# Reshaping an antibody against a treble clef zinc finger protein

A proline, its ring exposed in a loop just after a tryptophan and a histidine, marked the middle of this binding site. The target was a treble clef zinc finger domain-containing protein from Streptomyces nodosus, possibly just one domain of it, and the binder was an antibody Fv. All structures and effects on binding came from computation rather than measurement.

Target sequence: MCGRTRSGNSRATPKPGRSLADLFPHVAAIWHPTLNGEVTPADVNPGSNKDRWWLCPRCRRAFLSTPHNRKRAALLCRSCSLS

Starting antibody: VH: QVQLQQSGPELVRPGASVKISCKASGYTFKYLNMNWVKQRPGQGLEWIGWIYPAIGFTKYNEKFKGKATLTVDKSSSTAFMQLSSLTSEDSAVYFCATLGRPRRHYWGQGTTVTVSS VL: DIVMTQAAFSNPVTLGTSASISCRSSKSVVHSDGQTLLYWYLQRPGQSPQLLIYRASNRYSGVPDRFSGSGSGTDFALRISRVEAEDVGVYYCGQDLDESFTFGTGTKLELK

Computed backbone of the complex, before any changes:
Amino acid sequence: MCGRTRSGNSRATPKPGRSLADLFPHVAAIWHPTLNGEVTPADVNPGSNKDRWWLCPRCRRAFLSTPHNRKRAALLCRSCSLS
Amino acid sequence: QVQLQQSGPELVRPGASVKISCKASGYTFKYLNMNWVKQRPGQGLEWIGWIYPAIGFTKYNEKFKGKATLTVDKSSSTAFMQLSSLTSEDSAVYFCATLGRPRRHYWGQGTTVTVSS
Amino acid sequence: DIVMTQAAFSNPVTLGTSASISCRSSKSVVHSDGQTLLYWYLQRPGQSPQLLIYRASNRYSGVPDRFSGSGSGTDFALRISRVEAEDVGVYYCGQDLDESFTFGTGTKLELK
Repeated sequence: MCGRTRSGNSRATPKPGRSLADLFPHVAAIWHPTLNGEVTPADVNPGSNKDRWWLCPRCRRAFLSTPHNRKRAALLCRSCSLS
Repeated sequence: QVQLQQSGPELVRPGASVKISCKASGYTFKYLNMNWVKQRPGQGLEWIGWIYPAIGFTKYNEKFKGKATLTVDKSSSTAFMQLSSLTSEDSAVYFCATLGRPRRHYWGQGTTVTVSS
Repeated sequence: DIVMTQAAFSNPVTLGTSASISCRSSKSVVHSDGQTLLYWYLQRPGQSPQLLIYRASNRYSGVPDRFSGSGSGTDFALRISRVEAEDVGVYYCGQDLDESFTFGTGTKLELK
């Protein structure tokens, strides 16, 4: 049982116009194209705390983070961010 | 009703360049990388590379660096591959394909490129 | 670079019997999150390839249950029970670990 799930932040489907793709297109652009199953940036809320795969714009490697963290942080993976 | 519609066959001379297209419809083009695959007559499949339309990133098989150039036009949902300095070794069928996604796994019909000396 | 190796031909089979096609990778194709990034394709004569199996063992939509995938790490197999005439063609494995895609060399299924 994941203890991080809370009411209001676990909504699977964002309201129209309020998805990650709608509100944070620069974050949505680094969404990993194949490692997230059938889930796209249009299917997630920007505040989601569920781990998703991203494509680092510098080294081009896959890395895990949440939409919540990506909208607040640099777009690079940890390794590229520290260089 | 997803479709990857490729441009028609090309007959070209050695040393020329050719640009072939792959128009996508029925899915969100931006967030799924587009792959290109080569198949010579009677031969196996060779991955050329992909382009991720959302940010324009490309990855190439080392064998095809300098030979193939991948681009996209997001407004028309169209992927392109340019082949340069053509030789007889470039005569093949070329496919566009979305690979690695379970429900969004699509192949174009193929484009035949014939390099005639 | 990951090399995917297949025999060029299967052992010839009689219609209605089973066939097995092997694929070996030069290193593990298991992603750090536990996903096995291994795929099987069929190319019938004159057609584009079609996906049969994804993530080593999952049938793609519309693929008959007589196709099954198995294996782990570096050694994989596609089994076809009750081979039918429409199964004739070339079978390719493929992988996309490290953001690169590699096809196996292809195995032609032959009937007796």

Antibody residues carry the prefix H: (heavy chain) or L: (light chain), and target residues carry none. Numbering is sequential along each chain. Each variant was made from, and compared with, the best design so far, called the parent.

The proline was Pro33. In the starting model, CDR-H1 and CDR-H2 covered it and the helical patch around Ala28 and Ala29, while CDR-H3 reached Glu38.

## 1. H:p.Leu32Tyr

The H:p.Leu32Tyr replacement was predicted to leave affinity about the same, so the parent stayed. In CDR-H1, the leucine had only grazed Pro33, and the tyrosine only grazed Thr40. Elsewhere, the light chain gained hydrogen bonds to the backbone of Thr34 and Leu35, while H:Arg103 lost one to Glu38, with no evident net benefit.

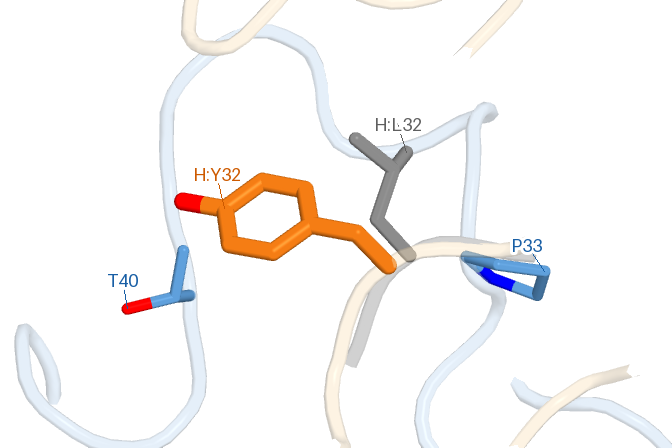
H:p.Leu32Tyr near Pro33 and Thr40, with the old side chain in gray, the new one in orange and target residues in blue. The close-ups each come from a single predicted structure, whose polar contacts are dashed; the text follows the consensus of the predictions, so the two can differ.

## 2. L:p.Asp98Phe

In the presence of L:p.Asp98Phe, modelled binding appeared unaffected, and the replacement was not kept. Neither side chain at this CDR-L3 position held a lasting contact with the target, which probably explains why exchanging a charge for an aromatic ring mattered so little.

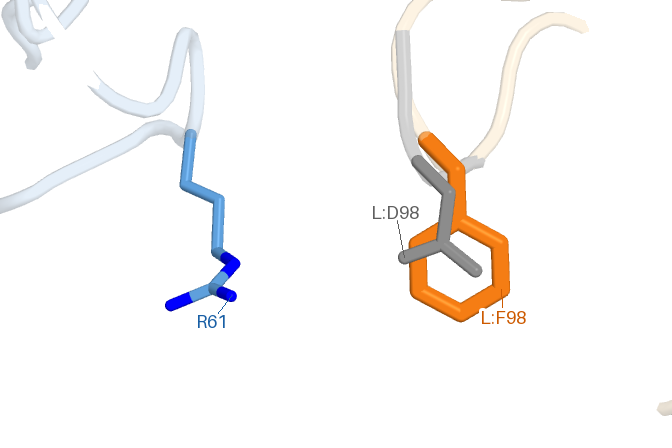
L:p.Asp98Phe, shown with target Arg61.

## 3. L:p.Ser32Lys

The computed verdict on L:p.Ser32Lys was inconsequential. The CDR-L1 serine had brushed Trp53, and the longer lysine lay against it. This added contact was apparently worth little, and the parent was retained.

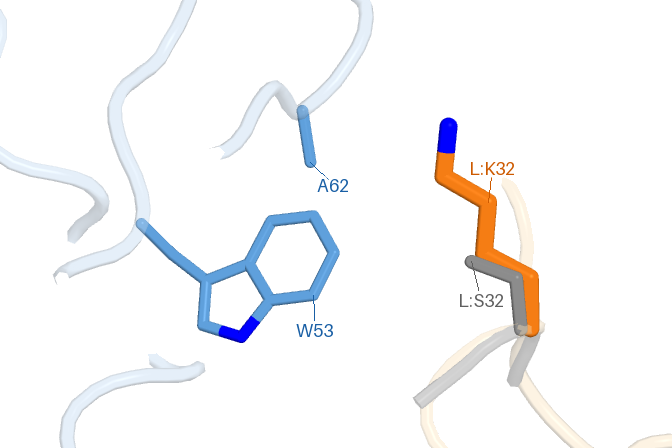
L:p.Ser32Lys beside target Trp53 and Ala62.

## 4. H:p.Phe57Asn

The H:p.Phe57Asn replacement was predicted to compromise affinity severely and was discarded. The phenylalanine of CDR-H2 had rested against Leu55, Pro57 and Arg60, whereas the asparagine variant could not be placed reliably on the target. A small polar amide was probably a poor substitute for a ring covering leucine, proline and the aliphatic stem of arginine.

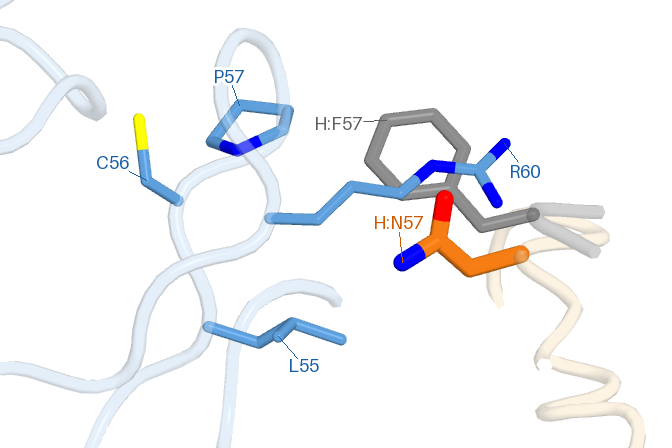
H:p.Phe57Asn with target Leu55, Cys56, Pro57 and Arg60.

## 5. H:p.Ala54Lys

With H:p.Ala54Lys, predicted binding appeared diminished, so the alanine stayed. Its methyl group in CDR-H2 had met Ala29 on the target helix. The lysine variant gave no trustworthy model of the complex, but a long, charged side chain plausibly fitted badly against this nonpolar spot.

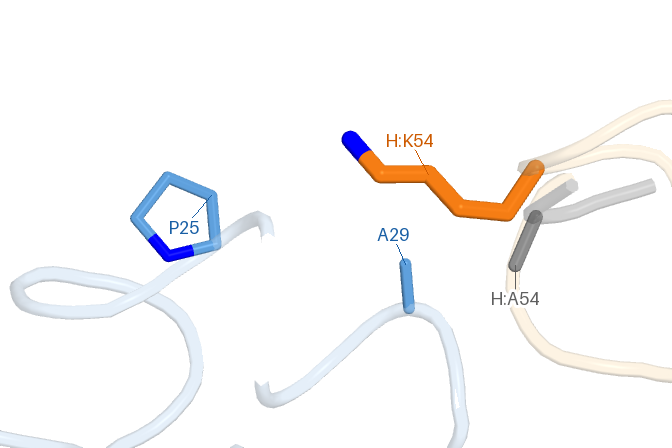
H:p.Ala54Lys near target Pro25 and Ala29.

## 6. H:p.Arg101Leu

The H:p.Arg101Leu variant was computed to be detrimental and was dropped. From CDR-H3, the arginine had hydrogen-bonded to the backbone of Pro33 and Gly37, leaned on Thr34 and formed a salt bridge with Glu38. With leucine, the binding mode became uncertain. Its hydrocarbon side chain could supply neither hydrogen bonds nor charge, a likely reason for the decline.

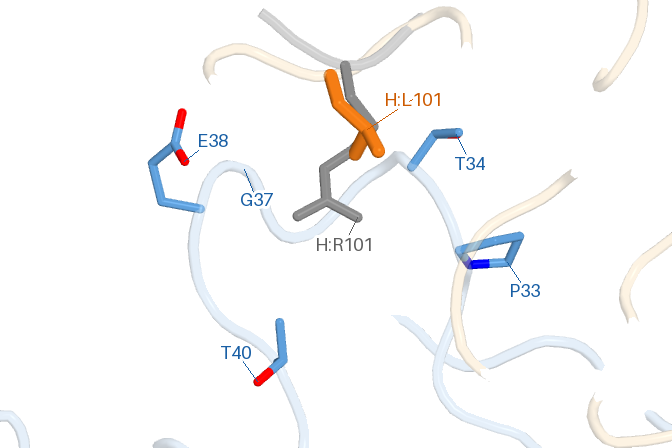
H:p.Arg101Leu among target Pro33, Thr34, Gly37, Glu38 and Thr40.

## 7. H:p.Tyr52Phe

The H:p.Tyr52Phe replacement sharply reduced predicted affinity and was not kept. This CDR-H2 tyrosine had pressed against Pro33 and hydrogen-bonded to the backbone of Trp31. No dependable complex emerged with phenylalanine. Since the two residues differ only by a hydroxyl, that group probably helped fix the ring against the target backbone.

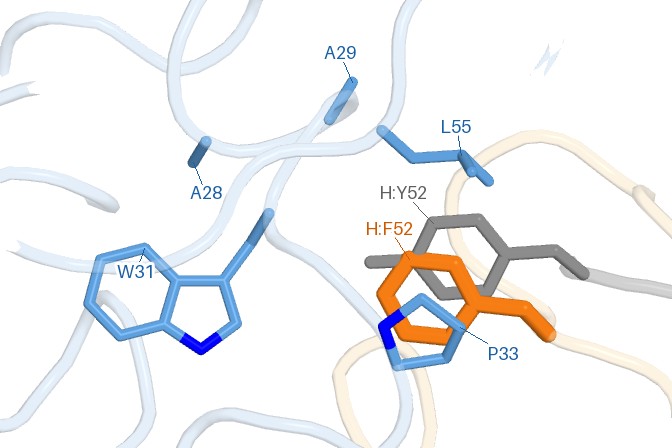
H:p.Tyr52Phe with target Ala28, Ala29, Trp31, Pro33 and Leu55.

## 8. H:p.Asn33Asp

In the presence of H:p.Asn33Asp, modelled binding appeared weaker, and the parent stood. The CDR-H1 asparagine had sat against Pro33, while the aspartate variant's position on the target was unresolved. The shapes are nearly identical, so the penalty may have come from placing a charge beside the proline or from losing the amide's hydrogen-bond donor.

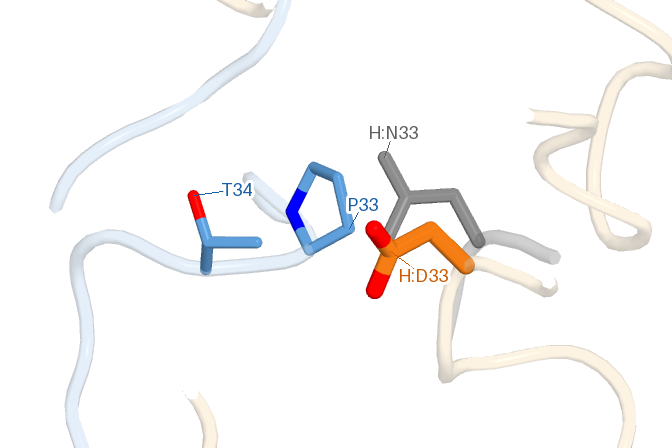
H:p.Asn33Asp next to target Pro33 and Thr34.

## 9. H:p.Ala54Val

For H:p.Ala54Val, the predicted effect was negligible, and alanine was retained. Valine touched Ala29 just as alanine had. New contacts from H:Pro102 to Gly37 and from L:Arg55 to the Thr34 backbone brought no clear advantage. Together with the lysine result, this suggested room for a compact nonpolar side chain, but no reward for the extra bulk.

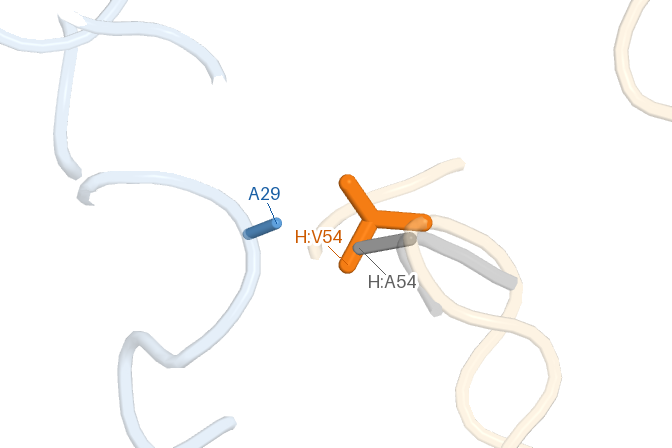
H:p.Ala54Val facing target Ala29.

## 10. H:p.Arg101Lys

The H:p.Arg101Lys replacement was predicted to boost affinity, and this variant became the parent. Lysine preserved the hydrogen bonds to the backbone of Pro33 and Gly37 and lay against Thr40, giving up arginine's Thr34 contact and Glu38 salt bridge. H:Arg104 also reached Thr40, while L:His31 left Trp53.

Read alongside the leucine variant, this suggested that a positive group donating to backbone carbonyls mattered more than the salt bridge. Lysine's compact tip may have fitted the loop better.

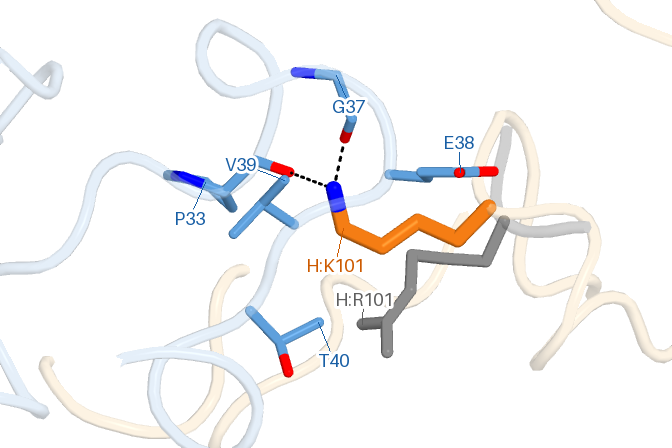
H:p.Arg101Lys with target Pro33, Gly37, Glu38 and Thr40, the old binder superimposed on the new pose.

## 11. H:p.Asn33Lys

With H:p.Asn33Lys, binding appeared reduced in the prediction, so asparagine remained. Lysine kept the Pro33 contact and added a hydrogen bond to Thr34. However, H:Trp50 lost its hold on both residues, and L:Glu99 parted from Leu35. The new bond probably did not repay that disruption. Both charges had now fared worse here than the neutral amide.

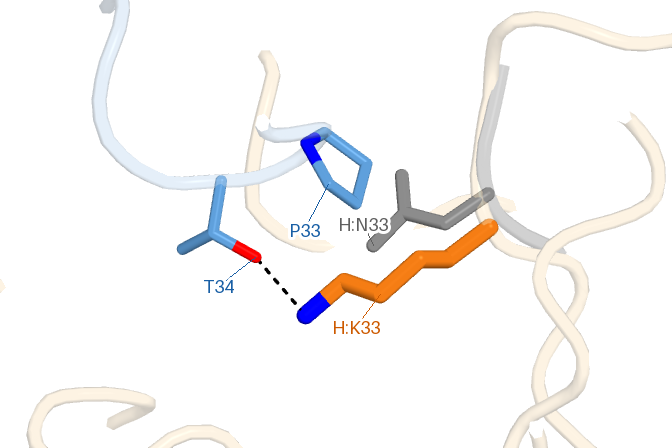
H:p.Asn33Lys alongside target Pro33 and Thr34.

## 12. H:p.Thr58Tyr

The computed verdict on H:p.Thr58Tyr was detrimental, and the variant was set aside. Threonine and tyrosine made the same hydrogen bond to Arg60 through the CDR-H2 backbone, so the contacts did not explain the loss.

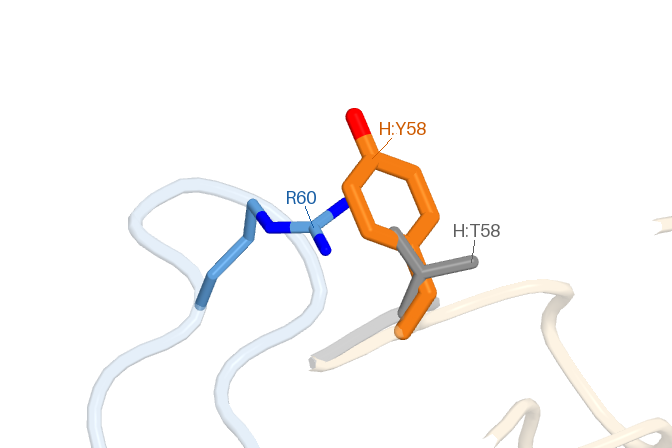
H:p.Thr58Tyr near target Arg60.

## 13. L:p.Tyr54Ser

The L:p.Tyr54Ser replacement lowered predicted affinity and was not carried forward. Neither residue at this framework position steadily engaged the target, yet the interface shifted. H:Arg104 gained a salt bridge with Glu38 and CDR-L1 reached Trp53, while H:Trp50 lost Pro33 and Thr34, and H:Ile55 lost Leu55. The tyrosine may have acted indirectly, by supporting the binding loops.

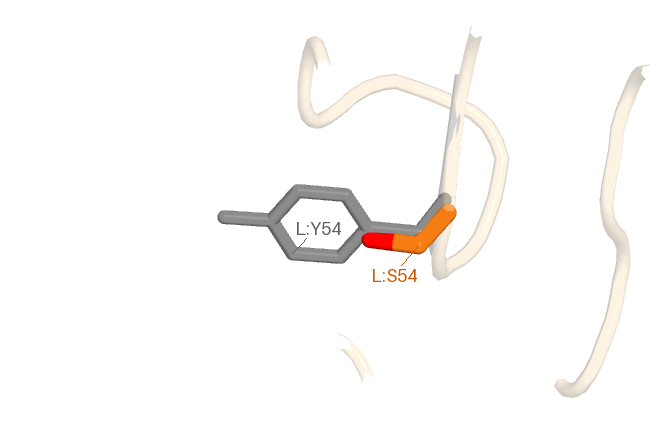
L:p.Tyr54Ser, with the old binder superimposed on the new pose and no target residue near enough to draw.

## 14. H:p.Trp50Phe

In the presence of H:p.Trp50Phe, modelled binding appeared greatly diminished, and tryptophan was kept. Both rings at this CDR-H2 position contacted Pro33 and Thr34, but their neighbours rearranged. H:Tyr52 lost its hydrogen bond to the Trp31 backbone, and H:Phe57 moved from Pro57 to Pro33. H:Asn33 traded its packing against Pro33 for a bond to that residue's backbone, and H:Tyr31 gained one to the Pro25 backbone. The larger indole probably held the surrounding residues in a more favorable arrangement.

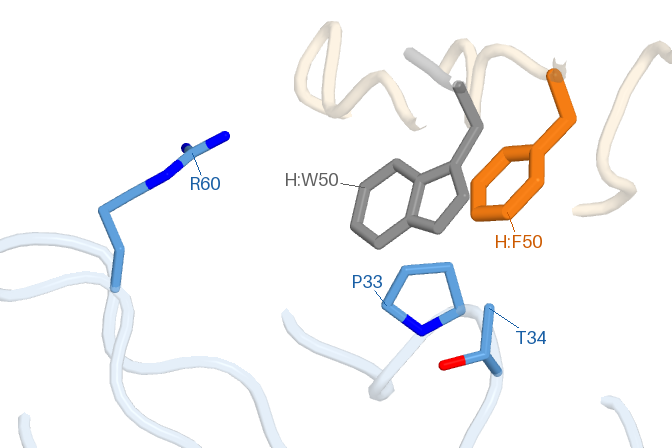
H:p.Trp50Phe with target Pro33, Thr34 and Arg60.

## 15. L:p.Arg55His

The L:p.Arg55His variant was predicted to be detrimental, leaving the parent in place. The CDR-L2 arginine had made glancing contact with Gly37 and Glu38, whereas histidine made no steady contact. Being shorter and mostly uncharged, it may have forfeited an attraction to the glutamate.

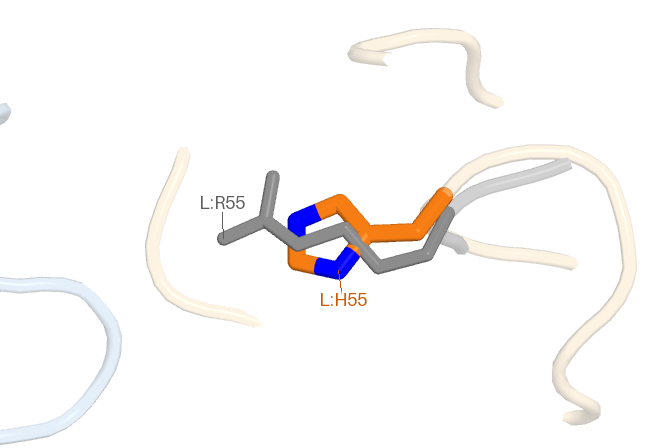
L:p.Arg55His, with the old binder overlaid on the new pose and no target residue within drawing range.

## 16. L:p.Asp98Gly

The L:p.Asp98Gly replacement raised predicted affinity and joined H:Lys101 in the new parent. Aspartate had made no lasting target contact, but glycine hydrogen-bonded to Thr34 through its own backbone. Phenylalanine had removed the charge without benefit, albeit in an earlier parent. The gain therefore more likely came from glycine's small size or flexibility, which could let the CDR-L3 backbone approach the target.

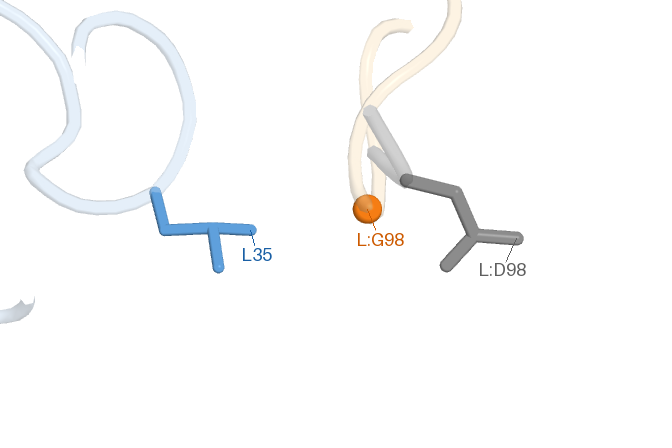
L:p.Asp98Gly near target Leu35.

## 17. H:p.Tyr31Phe

With H:p.Tyr31Phe, computed binding appeared enhanced, and this variant became the parent. The CDR-H1 tyrosine had contacted Ala21, Ala28 and Pro41 and hydrogen-bonded to the Pro25 backbone. Phenylalanine instead nestled among Ala21, Pro25, Ala28 and Ala29, a nonpolar surface that presumably suited a ring without a hydroxyl. Elsewhere, H:Tyr52 gained contact with Ala29 but lost its bond to Trp31, and L:Tyr39 gained a hydrogen bond to Glu38.

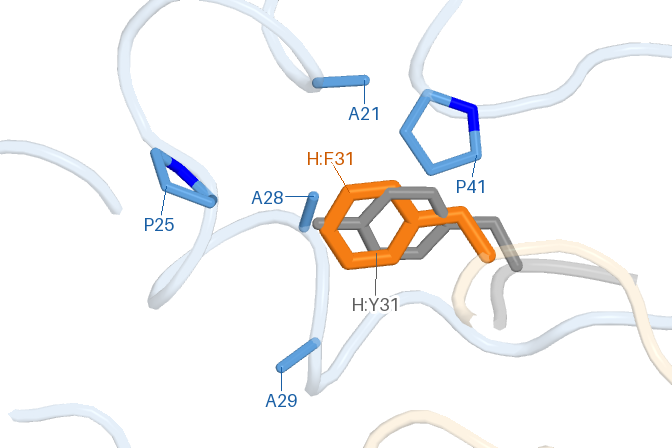
H:p.Tyr31Phe among target Ala21, Pro25, Ala28, Ala29 and Pro41.

## 18. H:p.Phe31Ser

The predicted verdict on H:p.Phe31Ser was strongly detrimental, so phenylalanine stayed. Serine sustained none of the ring's contacts with Ala21, Pro25, Ala28 and Ala29. Farther away, H:Arg104 lost its Thr40 contact and its salt bridge with Asp43. The ring had probably both covered the helical patch and steadied the wider interface.

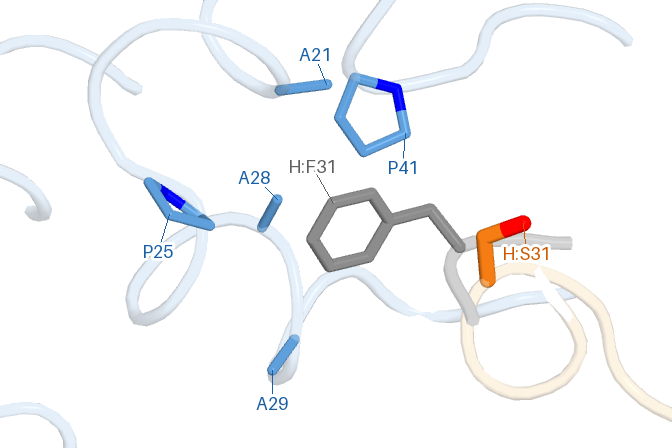
H:p.Phe31Ser with target Ala21, Pro25, Ala28, Ala29 and Pro41.

## What the predictions favored

The best design came from variant 17 and combined H:p.Tyr31Phe/p.Arg101Lys with L:p.Asp98Gly. It was predicted to bind far better than the starting antibody, and its interface was modelled with confidence.

Final antibody: VH: QVQLQQSGPELVRPGASVKISCKASGYTFKFLNMNWVKQRPGQGLEWIGWIYPAIGFTKYNEKFKGKATLTVDKSSSTAFMQLSSLTSEDSAVYFCATLGKPRRHYWGQGTTVTVSS VL: DIVMTQAAFSNPVTLGTSASISCRSSKSVVHSDGQTLLYWYLQRPGQSPQLLIYRASNRYSGVPDRFSGSGSGTDFALRISRVEAEDVGVYYCGQDLGESFTFGTGTKLELK

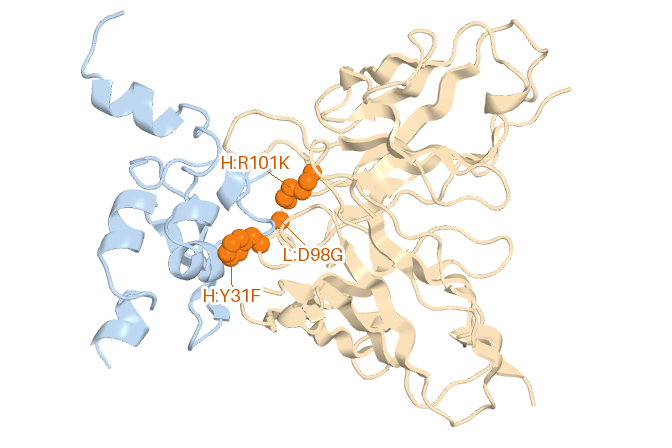
The whole final complex, with the target in pale blue, the binder in pale orange and side chains that differ from the start as orange spheres.

The predictions favored aromatic cover over the target's nonpolar surfaces: H:Phe31 on the alanine and proline patch, H:Trp50 over Pro33 and Thr34, and H:Phe57 against Leu55, Pro57 and Arg60. H:Tyr52 appeared to need its hydroxyl, which in the final model bonded to the Ala28 backbone. Between these rings, neutral H:Asn33 and a small nonpolar residue at H:54 were preferred.

Along the target loop, the models favored H:Lys101 donating to the backbone of Pro33 and Gly37, and L:Gly98 offering its own backbone to Thr34. Positive side chains met the acidic residues, with L:Arg55 pairing with Glu38, and H:Arg103 and H:Arg104 with Asp43, although those heavy-chain arginines were never varied.

The changes to avoid, by these predictions, were shrinking the aromatic anchors, stripping the hydroxyl from H:Tyr52, placing a charge at H:33 or lysine at H:54, and putting leucine at H:101. H:Thr58, L:Tyr54 and L:Arg55 also fared better than their replacements, and added contacts seemed of little use when they came at the cost of the packing around Pro33.